How does an antibody grip a surface crowded with positive charge, where an acidic residue sits close by and the neighboring loops offer only small polar and greasy footholds? That is the problem posed by this site on a dihydrofolate reductase family protein from Micrococcales. The binder is an antibody Fv, a heavy and a light variable domain. Nobody has measured binding here: every structure and every effect described below is the output of a prediction model.

Target sequence: MAALVYVNNMSLDGFIEDPSGAPDFFPVDEEVFASHTELLEGASTFLYGRRLYEAMAVWETDPALAAQSAPMARFAAAWQAADKIVCSRTLTTVPTVRTRIEPCFDPAAVRELKAMADGPIIIGGADLAAQALDAGLVDECLLYIVPVH
Starting binder, heavy then light chain: VH: EVQLQESGPSLVKPSQTLSLTCSVTGDSVASGHWSWIRKFPGNKLEYMGYISSSGSTKYHPSLKSRISITRDTSKNQYYLQLNSVTTEDTATYYCASAGGDVWGAGTTVTVSS VL: DIVLTQSPATLSVTPGDSVSLSCRASQSVYDDLHWYQQKSHESPRLLIKYATRLQSGIPSRFSGSGSGTDFTLSINSVETEDFGMYFCQQDDIFPLTFGGGTKLEIK

Computed backbone of the complex, before any changes:
């Protein structure tokens, strides 16, 4: 049974919630960035709310972002390789491959996903994670500490 | 082009069950997410609930004890059942896609003895 | 439940005027706020999704702004077909809720 891993999205939110396109917004510590990339490379599925999904989708929809460096290209490739499930009632289309939309968090569907998946499932977004915690589905929590500038 | 059409009674007596049908054309009920919304006299809108492509449902808490939304994928229809109605359930009922892109024309239901 | 308060309740204007309609949420809904138009004897029509995203087929004189708790629908140079009811709707926390509406009417 695959692990459901909650990643504290404060570091991702701080990075993603300002999508003005500034390349320096990404964490400056290359070791922390490589750690994020390894997490994504090991994962089978990302489970997102709409806002976090759209913030992360630039790793597929903006090729210029990935082209800025080899570490960023590796991160983009890792993100693109996983299946994405977006929980949204109102989103009708998505611009990324391997992506499907579900209107809500469904504990039974997630239990089935954990039974079938070939690697860890990463869940992001505080509201979605709270629902998964309430259902007893979260196996690990990863805390990212982002340097304040 | 996706189209939605409500059908059902225009008059229901108090304490009875209100049953409405939404017929969907131009898309599959099985692959979409579908909702019921009602508009009371005085222009107040209430989101009653939805049924997802997986068949999962979610209902407004005030209606949870008496509402049911179901579907029949072979007929390409989905349904509203509201039990134990009162005059306060008098409204225009709409079926709609969950994203709000497509709405039926609406059907006015009066609850009166 | 998240309460959406729309103001003004009625707005009387002459065609060609530019107007702004307000929607205020009782708590943050981020950008999960949508705008609908409903004319007499018609079903609602989605104008704006996610506070700012103009829907296909909606004239460019409509625009949306805001995030969090305060949202605005703007109509630049109102046309005669624009008269009717306007509703905001939040999609952040279930139950999904609508504002009480603003009636846009001819002066």
């Amino acid at each position: 049974m695959a692990a459901l891993v909650y990643v504290n999205n404060m570091s991702l939110d701080g990075f993603i919630e300002d999508p003005s396109g500034a390349p320096d917004f990404f964490p400056v510590d290359e070791e922390v960035f490589a750690s994020h990339t390894e997490l994504l490379e090991g994962a089978s599925t990302f489970l997102y709310g709409r806002r976090l999904y759209e913030a992360m989708a630039v790793w597929e929809t903006d090729p210029a972002l990935a082209a800025q460096s080899a570490p960023m290209a590796r991160f983009a490739a890792a993100w693109q390789a996983a299946d994405k499930i977006v929980c949204s009632r109102t989103l009708t289309t998505v611009p990324t491959v391997r992506t499907r939309i579900e209107p809500c968090f469904d504990p039974a569907a997630v239990r089935e996903l954990k039974a079938m998946a070939d690697g860890p499932i990463i869940i992001g977004g505080a509201d979605l994670a709270a629902q998964a915690l309430d259902a007893g589905l979260v196996d690990e929590c990863l805390l990212y500490i982002v340097p304040v500038h | 082009e996706v189209q939605l059409q409500e059908s059902g009674p225009s008059l229901v007596k108090p304490s009875q069950t209100l049953s409405l049908t939404c017929s969907v054309t131009g898309d599959s009920v099985a692959s979409g997410h579908w909702s019921w919304i009602r508009k009371f006299p005085g222009n107040k809108l209430e989101y009653m609930g939805y049924i997802s492509s997986s068949g999962s449902t979610k209902y407004h808490p005030s209606l949870k004890s008496r509402i049911s939304i179901t579907r029949d994928t072979s007929k390409n229809q989905y349904y509203l059942q509201l039990n134990s109605v009162t005059t306060e359930d008098t409204a225009t009922y709409y079926c709609a896609s969950a994203g709000g892109d497509v709405w039926g024309a609406g059907t006015t239901v009066t609850v009166s003895s | 439940d998240i309460v959406l308060t729309q103001s003004p309740a009625t707005l009387s204007v002459t065609p060609g005027d530019s107007v702004s309609l307000s929607c205020r949420a009782s708590q943050s809904v981020y950008d999960d706020l949508h705008w609908y138009q409903q004319k007499s004897h018609e079903s609602p029509r989605l104008l704006i999704k996610y506070a700012t995203r103009l829907q296909s087929g909606i004239p460019s004189r409509f625009s949306g702004s805001g995030s969090g708790t305060d949202f605005t629908l703007s109509i630049n140079s109102v046309e005669t077909e624009d008269f009717g009811m306007y509703f905001c709707q939040q999609d952040d926390i279930f139950p999904l809720t609508f504002g009480g509406g603003t009636k846009l009417e001819i002066k």

Residues are counted straight along each chain as shown, not by an antibody numbering scheme. Binder residues carry H: or L: for heavy or light chain; residues without a prefix belong to the target.

In the starting model, the light chain meets the arginines with acids. L:Asp31 and L:Asp32 form salt bridges with Arg50, L:Asp32 and L:Asp92 do so with Arg51, and L:Asp91 does so with Arg89. L:Arg53 sits near Arg50, a like charge, but pairs with Glu54. The heavy chain adds H:His33 against Pro103 and H:Tyr50 against Arg89. Each mutant below is compared with the incumbent, the best design so far.

Is it true that H:A98F, a swap in the third heavy-chain loop (CDR-H3), would leave binding to the target unaffected?

Result: No, predicted binding would drop sharply, and the starting design stays the incumbent. H:Ala98 makes only slight contact with Arg89. The model finds no placement it trusts for the mutant, so there are no new contacts to read. Phenylalanine is much bulkier than alanine, which may be hard to fit here, but the model doesn't show that directly.

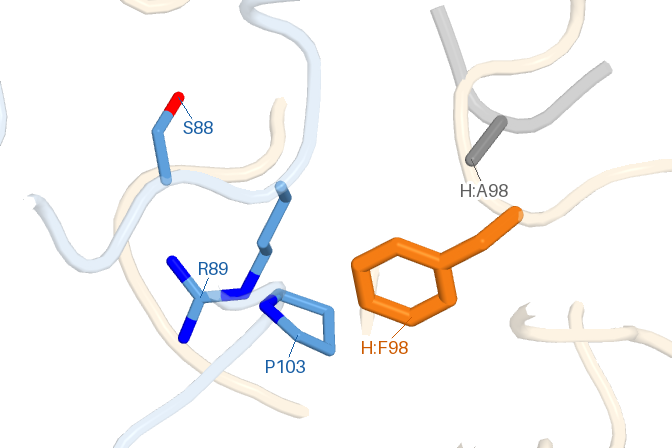
H:A98F in close-up with target residues Ser88, Arg89 and Pro103; the old side chain is gray, the new one orange and the target blue. Each close-up shows one of several predicted models, with close polar atoms joined by dashes; only those that persist from model to model count as bonds in the text.

So if I introduce L:D91I, in the third light-chain loop (CDR-L3), does binding go down?

Result: Yes, it is predicted to drop by a large margin, and the incumbent stands. L:Asp91 forms a salt bridge with Arg89 and a hydrogen bond with Thr90. Isoleucine has no charge or polar group with which to replace either one, a likely reason for the loss. The mutant's own pose is too uncertain to interpret.

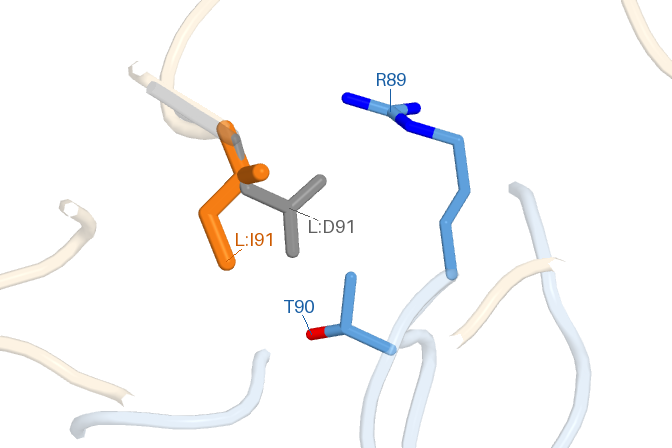
L:D91I in close-up with target residues Arg89 and Thr90.

True or false: relative to the running best, L:K49H/L:L96W, one swap in the light-chain framework and one in CDR-L3, would favor binding to the target.

Result: True, the model predicts a plain improvement, and this mutant becomes the incumbent. L:Lys49 packed on Thr90 and hydrogen-bonded to its backbone; L:His49 still packs there and hydrogen-bonds to Thr90. L:Trp96 packs on Arg89, as L:Leu96 did. The whole pose also shifts: H:Tyr50 now packs on Cys104, the backbone of H:Ala98 hydrogen-bonds to Arg89, and L:Tyr50 trades its hydrogen bonds at Thr90 and Leu91 for one to Ser88. With two swaps and a moved pose, neither swap can claim the gain.

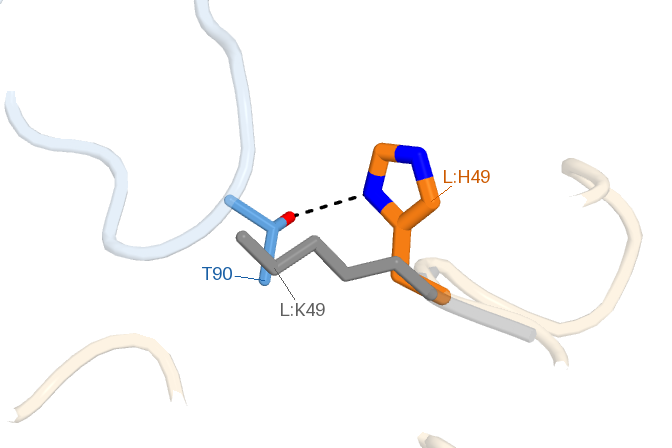
L:K49H in close-up with target residue Thr90, the old binder laid onto the new pose.

With respect to the target, would you kindly let me know whether the H:S54T variant, changed in the second heavy-chain loop (CDR-H2), is predicted to be an improvement on the running best?

Result: Yes, a predicted improvement, and H:Thr54 is carried forward. H:Ser54 hydrogen-bonds to Asp106. Threonine keeps that bond and also packs on Asp106 and Ala109. Its extra methyl group probably accounts for the added packing. Elsewhere, L:Asp92 no longer sits close to Asp127, a like charge.

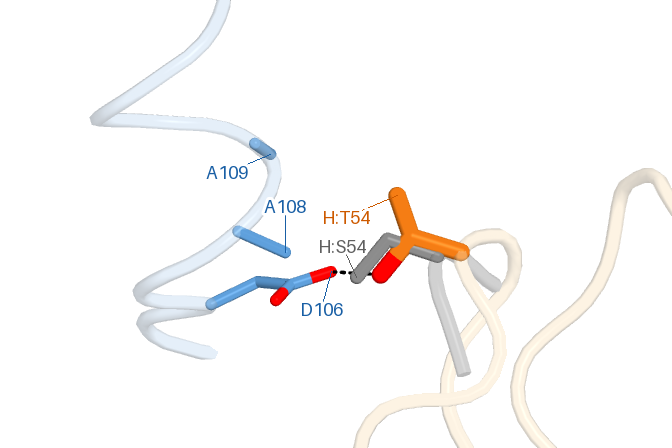
H:S54T in close-up with target residues Asp106, Ala108 and Ala109.

Is it true that H:K58S, also in CDR-H2, would leave binding to the target unaffected?

Result: No, predicted binding would drop, and the incumbent keeps H:Lys58. That lysine hydrogen-bonds to Gln131, whereas the serine makes no steady contact with the target. Serine is much shorter, so it probably cannot reach.

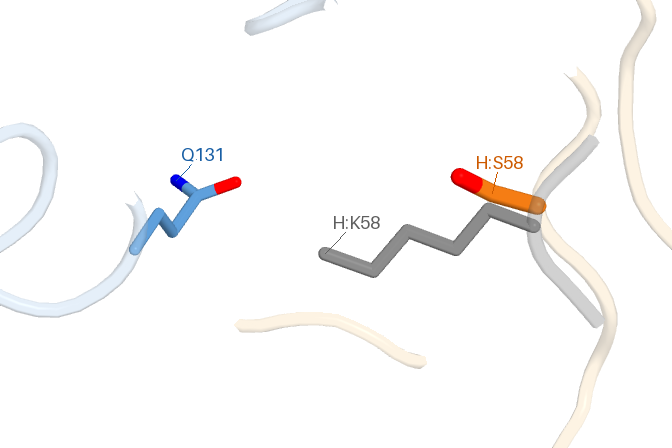
H:K58S in close-up with target residue Gln131.

So if I introduce H:A98F into the present incumbent, which now carries L:His49, L:Trp96 and H:Thr54, does binding go down?

Result: No, it is predicted to hold roughly steady, so the incumbent is kept. The backbone hydrogen bond from position 98 to Arg89 survives, and the new ring packs on Arg89, Pro103 and Cys104. Against that, H:His33 loses its packing on Cys104 and L:Asp91 its packing on Arg89. These gains and losses may offset each other. The same swap fared far worse in the starting design, so its predicted effect depends on its surroundings.

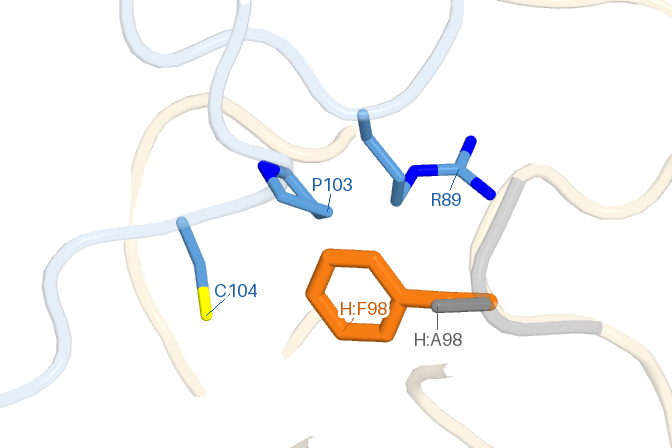
H:A98F in close-up with target residues Arg89, Pro103 and Cys104.

True or false: relative to the running best, L:D31S, in the first light-chain loop (CDR-L1), would favor binding to the target.

Result: False; it is predicted to disfavor binding strongly, and L:Asp31 stays. The aspartate forms a salt bridge with Arg50, while serine manages only a hydrogen bond to it. Losing the negative charge is the likely cost. Across the interface, H:Ser52 also loses its hydrogen bond to Asp106, and H:Thr54 its packing on Ala109.

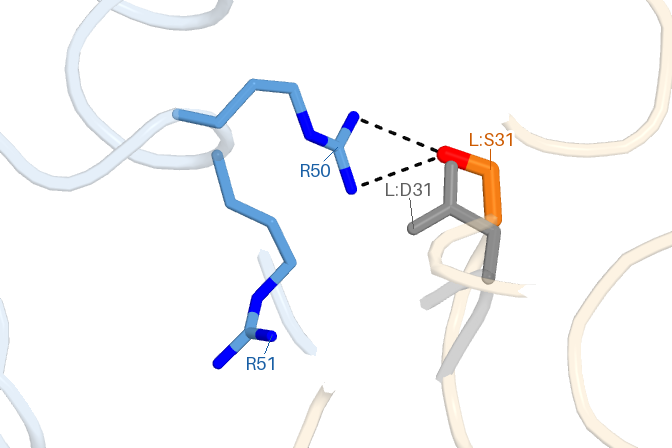
L:D31S in close-up with target residues Arg50 and Arg51.

With respect to the target, would you kindly let me know whether the H:K58I/L:R53K variant, with swaps in CDR-H2 and the second light-chain loop (CDR-L2), is predicted to be an improvement on the running best?

Result: No, a large predicted step backward, and the incumbent is unchanged. H:Ile58 gives up the hydrogen bond to Gln131 and packs on Cys104 and Asp106 instead. L:Lys53 remains near Arg50, a like charge, but loses the salt bridge that L:Arg53 made with Glu54. The pose shifts too, and H:Ser52 and H:Thr54 both lose their hydrogen bonds to Asp106. The fault cannot be pinned on one swap, though each gives up a polar contact.

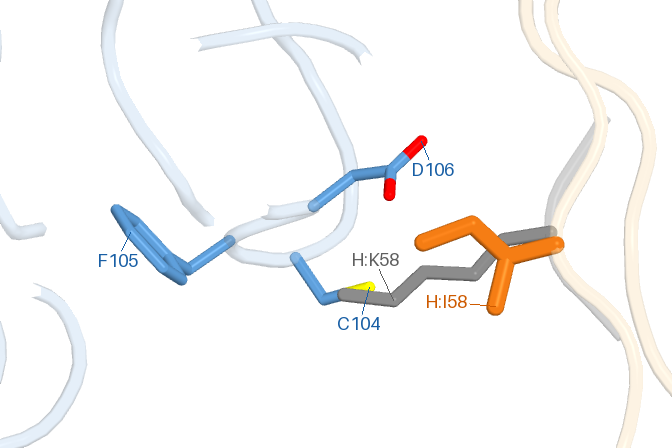
H:K58I in close-up with target residues Cys104, Phe105 and Asp106, the old binder laid onto the new pose.

Is it true that H:S56R/H:A98E/L:D32N, with swaps in CDR-H2, CDR-H3 and CDR-L1, would leave binding to the target unaffected?

Result: No, predicted binding would drop sharply, and none of the three is kept. In the incumbent, H:Ser56 hydrogen-bonds to Asp106, the backbone of H:Ala98 hydrogen-bonds to Arg89, and L:Asp32 bridges both Arg50 and Arg51. Asparagine cannot keep those two salt bridges because it is uncharged, which may contribute. The mutant's pose is unreliable, so the three effects can't be separated.

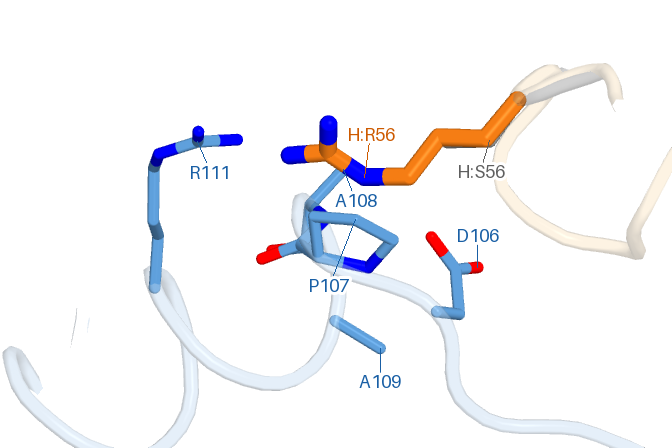
H:S56R in close-up with target residues Asp106, Pro107, Ala108, Ala109 and Arg111, the variant laid onto the earlier design's pose.

So if I introduce L:D32T/L:D92G, in CDR-L1 and CDR-L3, does binding go down?

Result: Yes, a steep drop is predicted, and the incumbent remains. L:Asp32 pairs with Arg50 and Arg51, and L:Asp92 pairs with Arg51. The mutant removes both negative charges facing these arginines, a plausible cause. No dependable pose emerges, and the share owed to each swap is unknown.

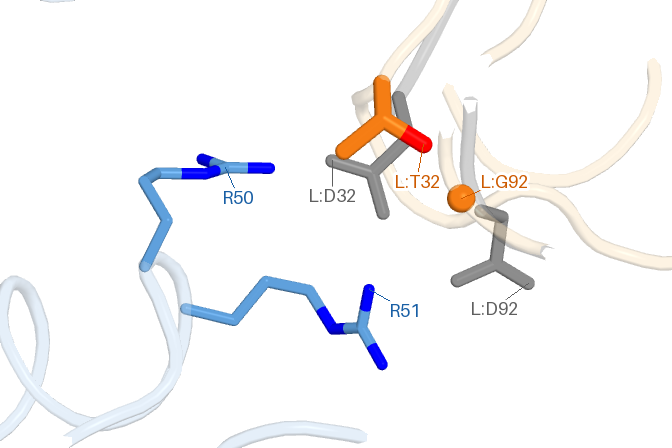
L:D32T and L:D92G in close-up with target residues Arg50 and Arg51, the variant laid onto the earlier design's pose.

True or false: relative to the running best, H:Y50L/L:Y50K, in CDR-H2 and CDR-L2, would favor binding to the target.

Result: False; it is predicted to disfavor binding by a wide margin, and both tyrosines stay. H:Tyr50 packs on Cys104. L:Tyr50 packs on Arg50 and Leu91 and hydrogen-bonds to Ser88. Lysine would put a positive charge where the tyrosine meets Arg50, which may hurt. The model offers no firm pose for the mutant, and the two swaps are not tested apart.

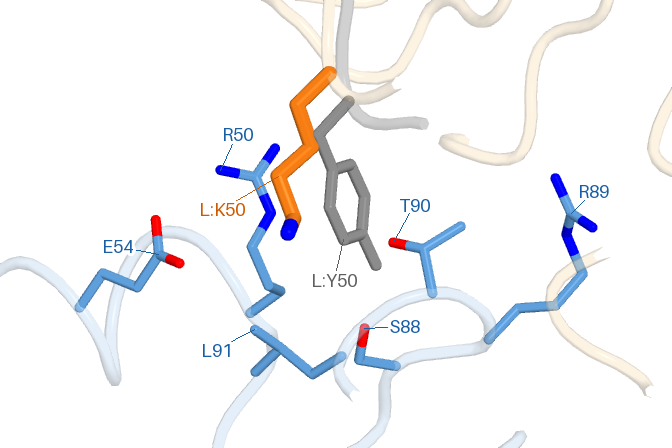
L:Y50K in close-up with target residues Arg50, Glu54, Ser88, Arg89, Thr90 and Leu91.

With respect to the target, would you kindly let me know whether the H:S52K/L:D92G variant, altered in CDR-H2 and CDR-L3, is predicted to be an improvement on the running best?

Result: No, it is predicted to be a large step backward, and the incumbent holds. H:Ser52 hydrogen-bonds to Asp106, and L:Asp92 forms a salt bridge with Arg51. Glycine has no side chain to maintain that bridge, a likely part of the loss. The contacts don't explain what H:Lys52 does, since the mutant has no pose worth trusting.

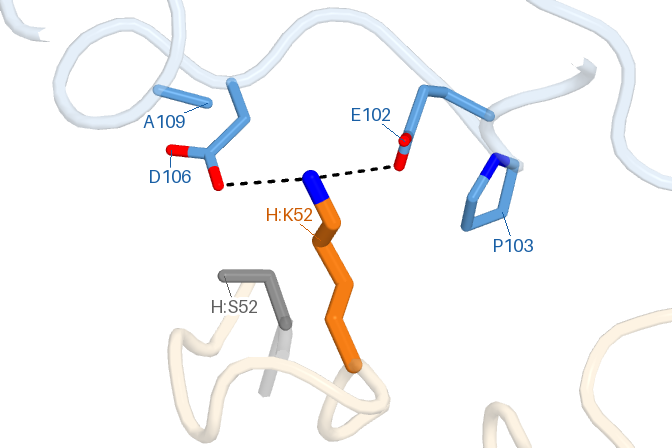
H:S52K in close-up with target residues Glu102, Pro103, Asp106 and Ala109.

Is it true that H:A98F/H:G99N/L:H34Y, two swaps in CDR-H3 and one in CDR-L1, would leave binding to the target unaffected?

Result: No, predicted binding would rise, and this mutant becomes the incumbent. H:Phe98 keeps the backbone hydrogen bond to Arg89 and packs on Arg89, Pro103 and Cys104. H:Gly99 and L:His34 had only marginal contact with Arg89 and Thr90; H:Asn99 and L:Tyr34 now both pack on Thr90. Some packing by H:His33, H:Thr54 and L:Asp91 is lost. Since H:A98F alone was roughly neutral in this same background, the gain probably needs one or both of the other swaps, but which one is untested.

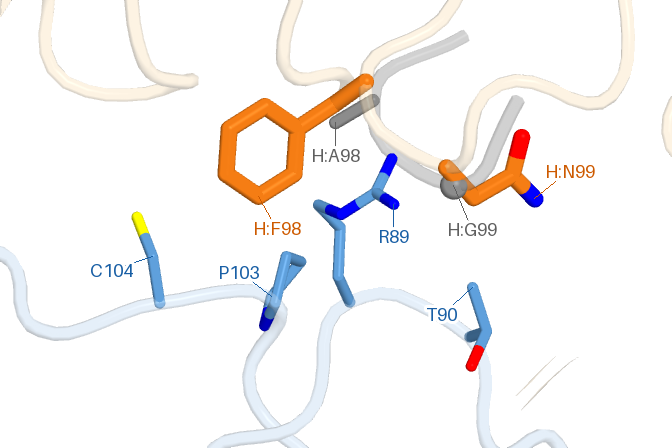
H:A98F and H:G99N in close-up with target residues Arg89, Thr90, Pro103 and Cys104.

So if I introduce H:N99D/L:D31Q/L:Q89E, in CDR-H3, CDR-L1 and CDR-L3, does binding go down?

Result: Yes, it is predicted to drop sharply, and the incumbent stays. L:Glu89 turns a hydrogen bond with Arg89 into a salt bridge, yet H:Asp99 loses most of its contact with Thr90, and L:Gln31 has no steady contact in place of the salt bridge to Arg50. L:Asp32 also loses its bridge to Arg50. The lost charge pairing at Arg50 may outweigh the gain at Arg89, though the three swaps were made together.

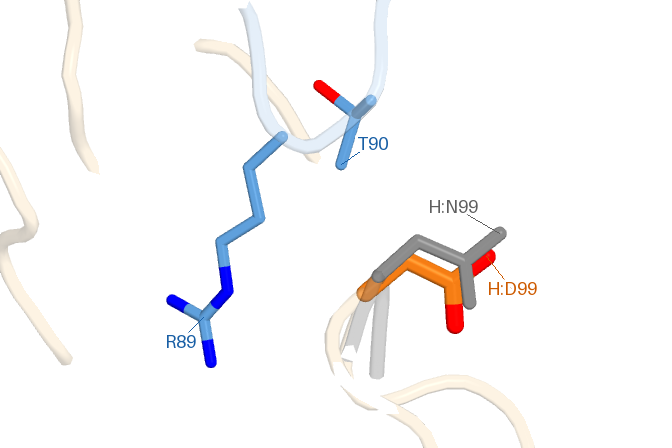
H:N99D in close-up with target residues Arg89 and Thr90.

The overall best is therefore the starting design with L:K49H/L:L96W/H:S54T/H:A98F/H:G99N/L:H34Y. It is predicted to bind far better than the start, and its modelled interface is confident.

Final binder, heavy then light chain: VH: EVQLQESGPSLVKPSQTLSLTCSVTGDSVASGHWSWIRKFPGNKLEYMGYISSTGSTKYHPSLKSRISITRDTSKNQYYLQLNSVTTEDTATYYCASFNGDVWGAGTTVTVSS VL: DIVLTQSPATLSVTPGDSVSLSCRASQSVYDDLYWYQQKSHESPRLLIHYATRLQSGIPSRFSGSGSGTDFTLSINSVETEDFGMYFCQQDDIFPWTFGGGTKLEIK

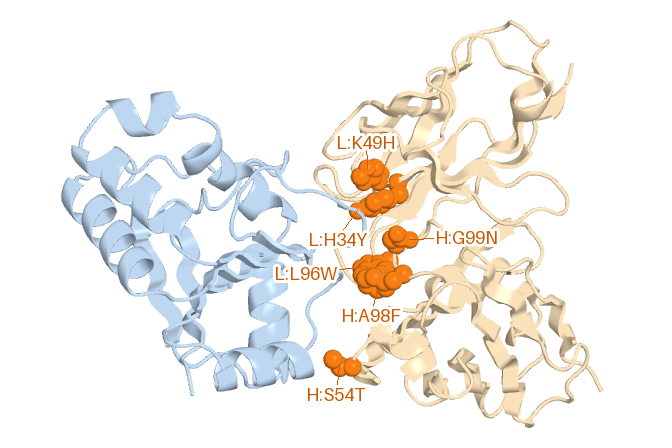
The whole final complex, with the target pale blue, the binder pale orange and the side chains that differ from the start shown as orange spheres.

What does this target want from a binder? Above all, the predictions favor negative charge facing its arginines. L:Asp31 for Arg50 and L:Asp91 for Arg89 have the clearest support, because replacing either one alone is predicted to cost a great deal. L:Asp32 and L:Asp92 fit the same pattern, but were changed only alongside other residues.

On the heavy chain, the predictions favor a small hydroxyl side chain at position 54, with threonine ahead of serine, to hydrogen-bond with Asp106 and pack beside it. They favor a long polar side chain at position 58: lysine reaches Gln131, while serine alone does worse. H:Ser52 and H:Ser56 also hydrogen-bond to Asp106, and the larger, positively charged replacements did badly, though only in combinations.

Around Thr90, Pro103 and Cys104, the predictions favor side chains that fill space: H:Phe98, H:Asn99 and L:Tyr34 as a set, with L:His49 and L:Trp96 beside them as a pair. Phenylalanine at 98 is no remedy by itself. Both tyrosines at position 50 look worth keeping, though they were only tested together.

What the predictions advise against is stripping acids from the arginine-facing loops. Adding positive charge near Arg50 also looks risky, unless it has a partner, as L:Arg53 has in Glu54.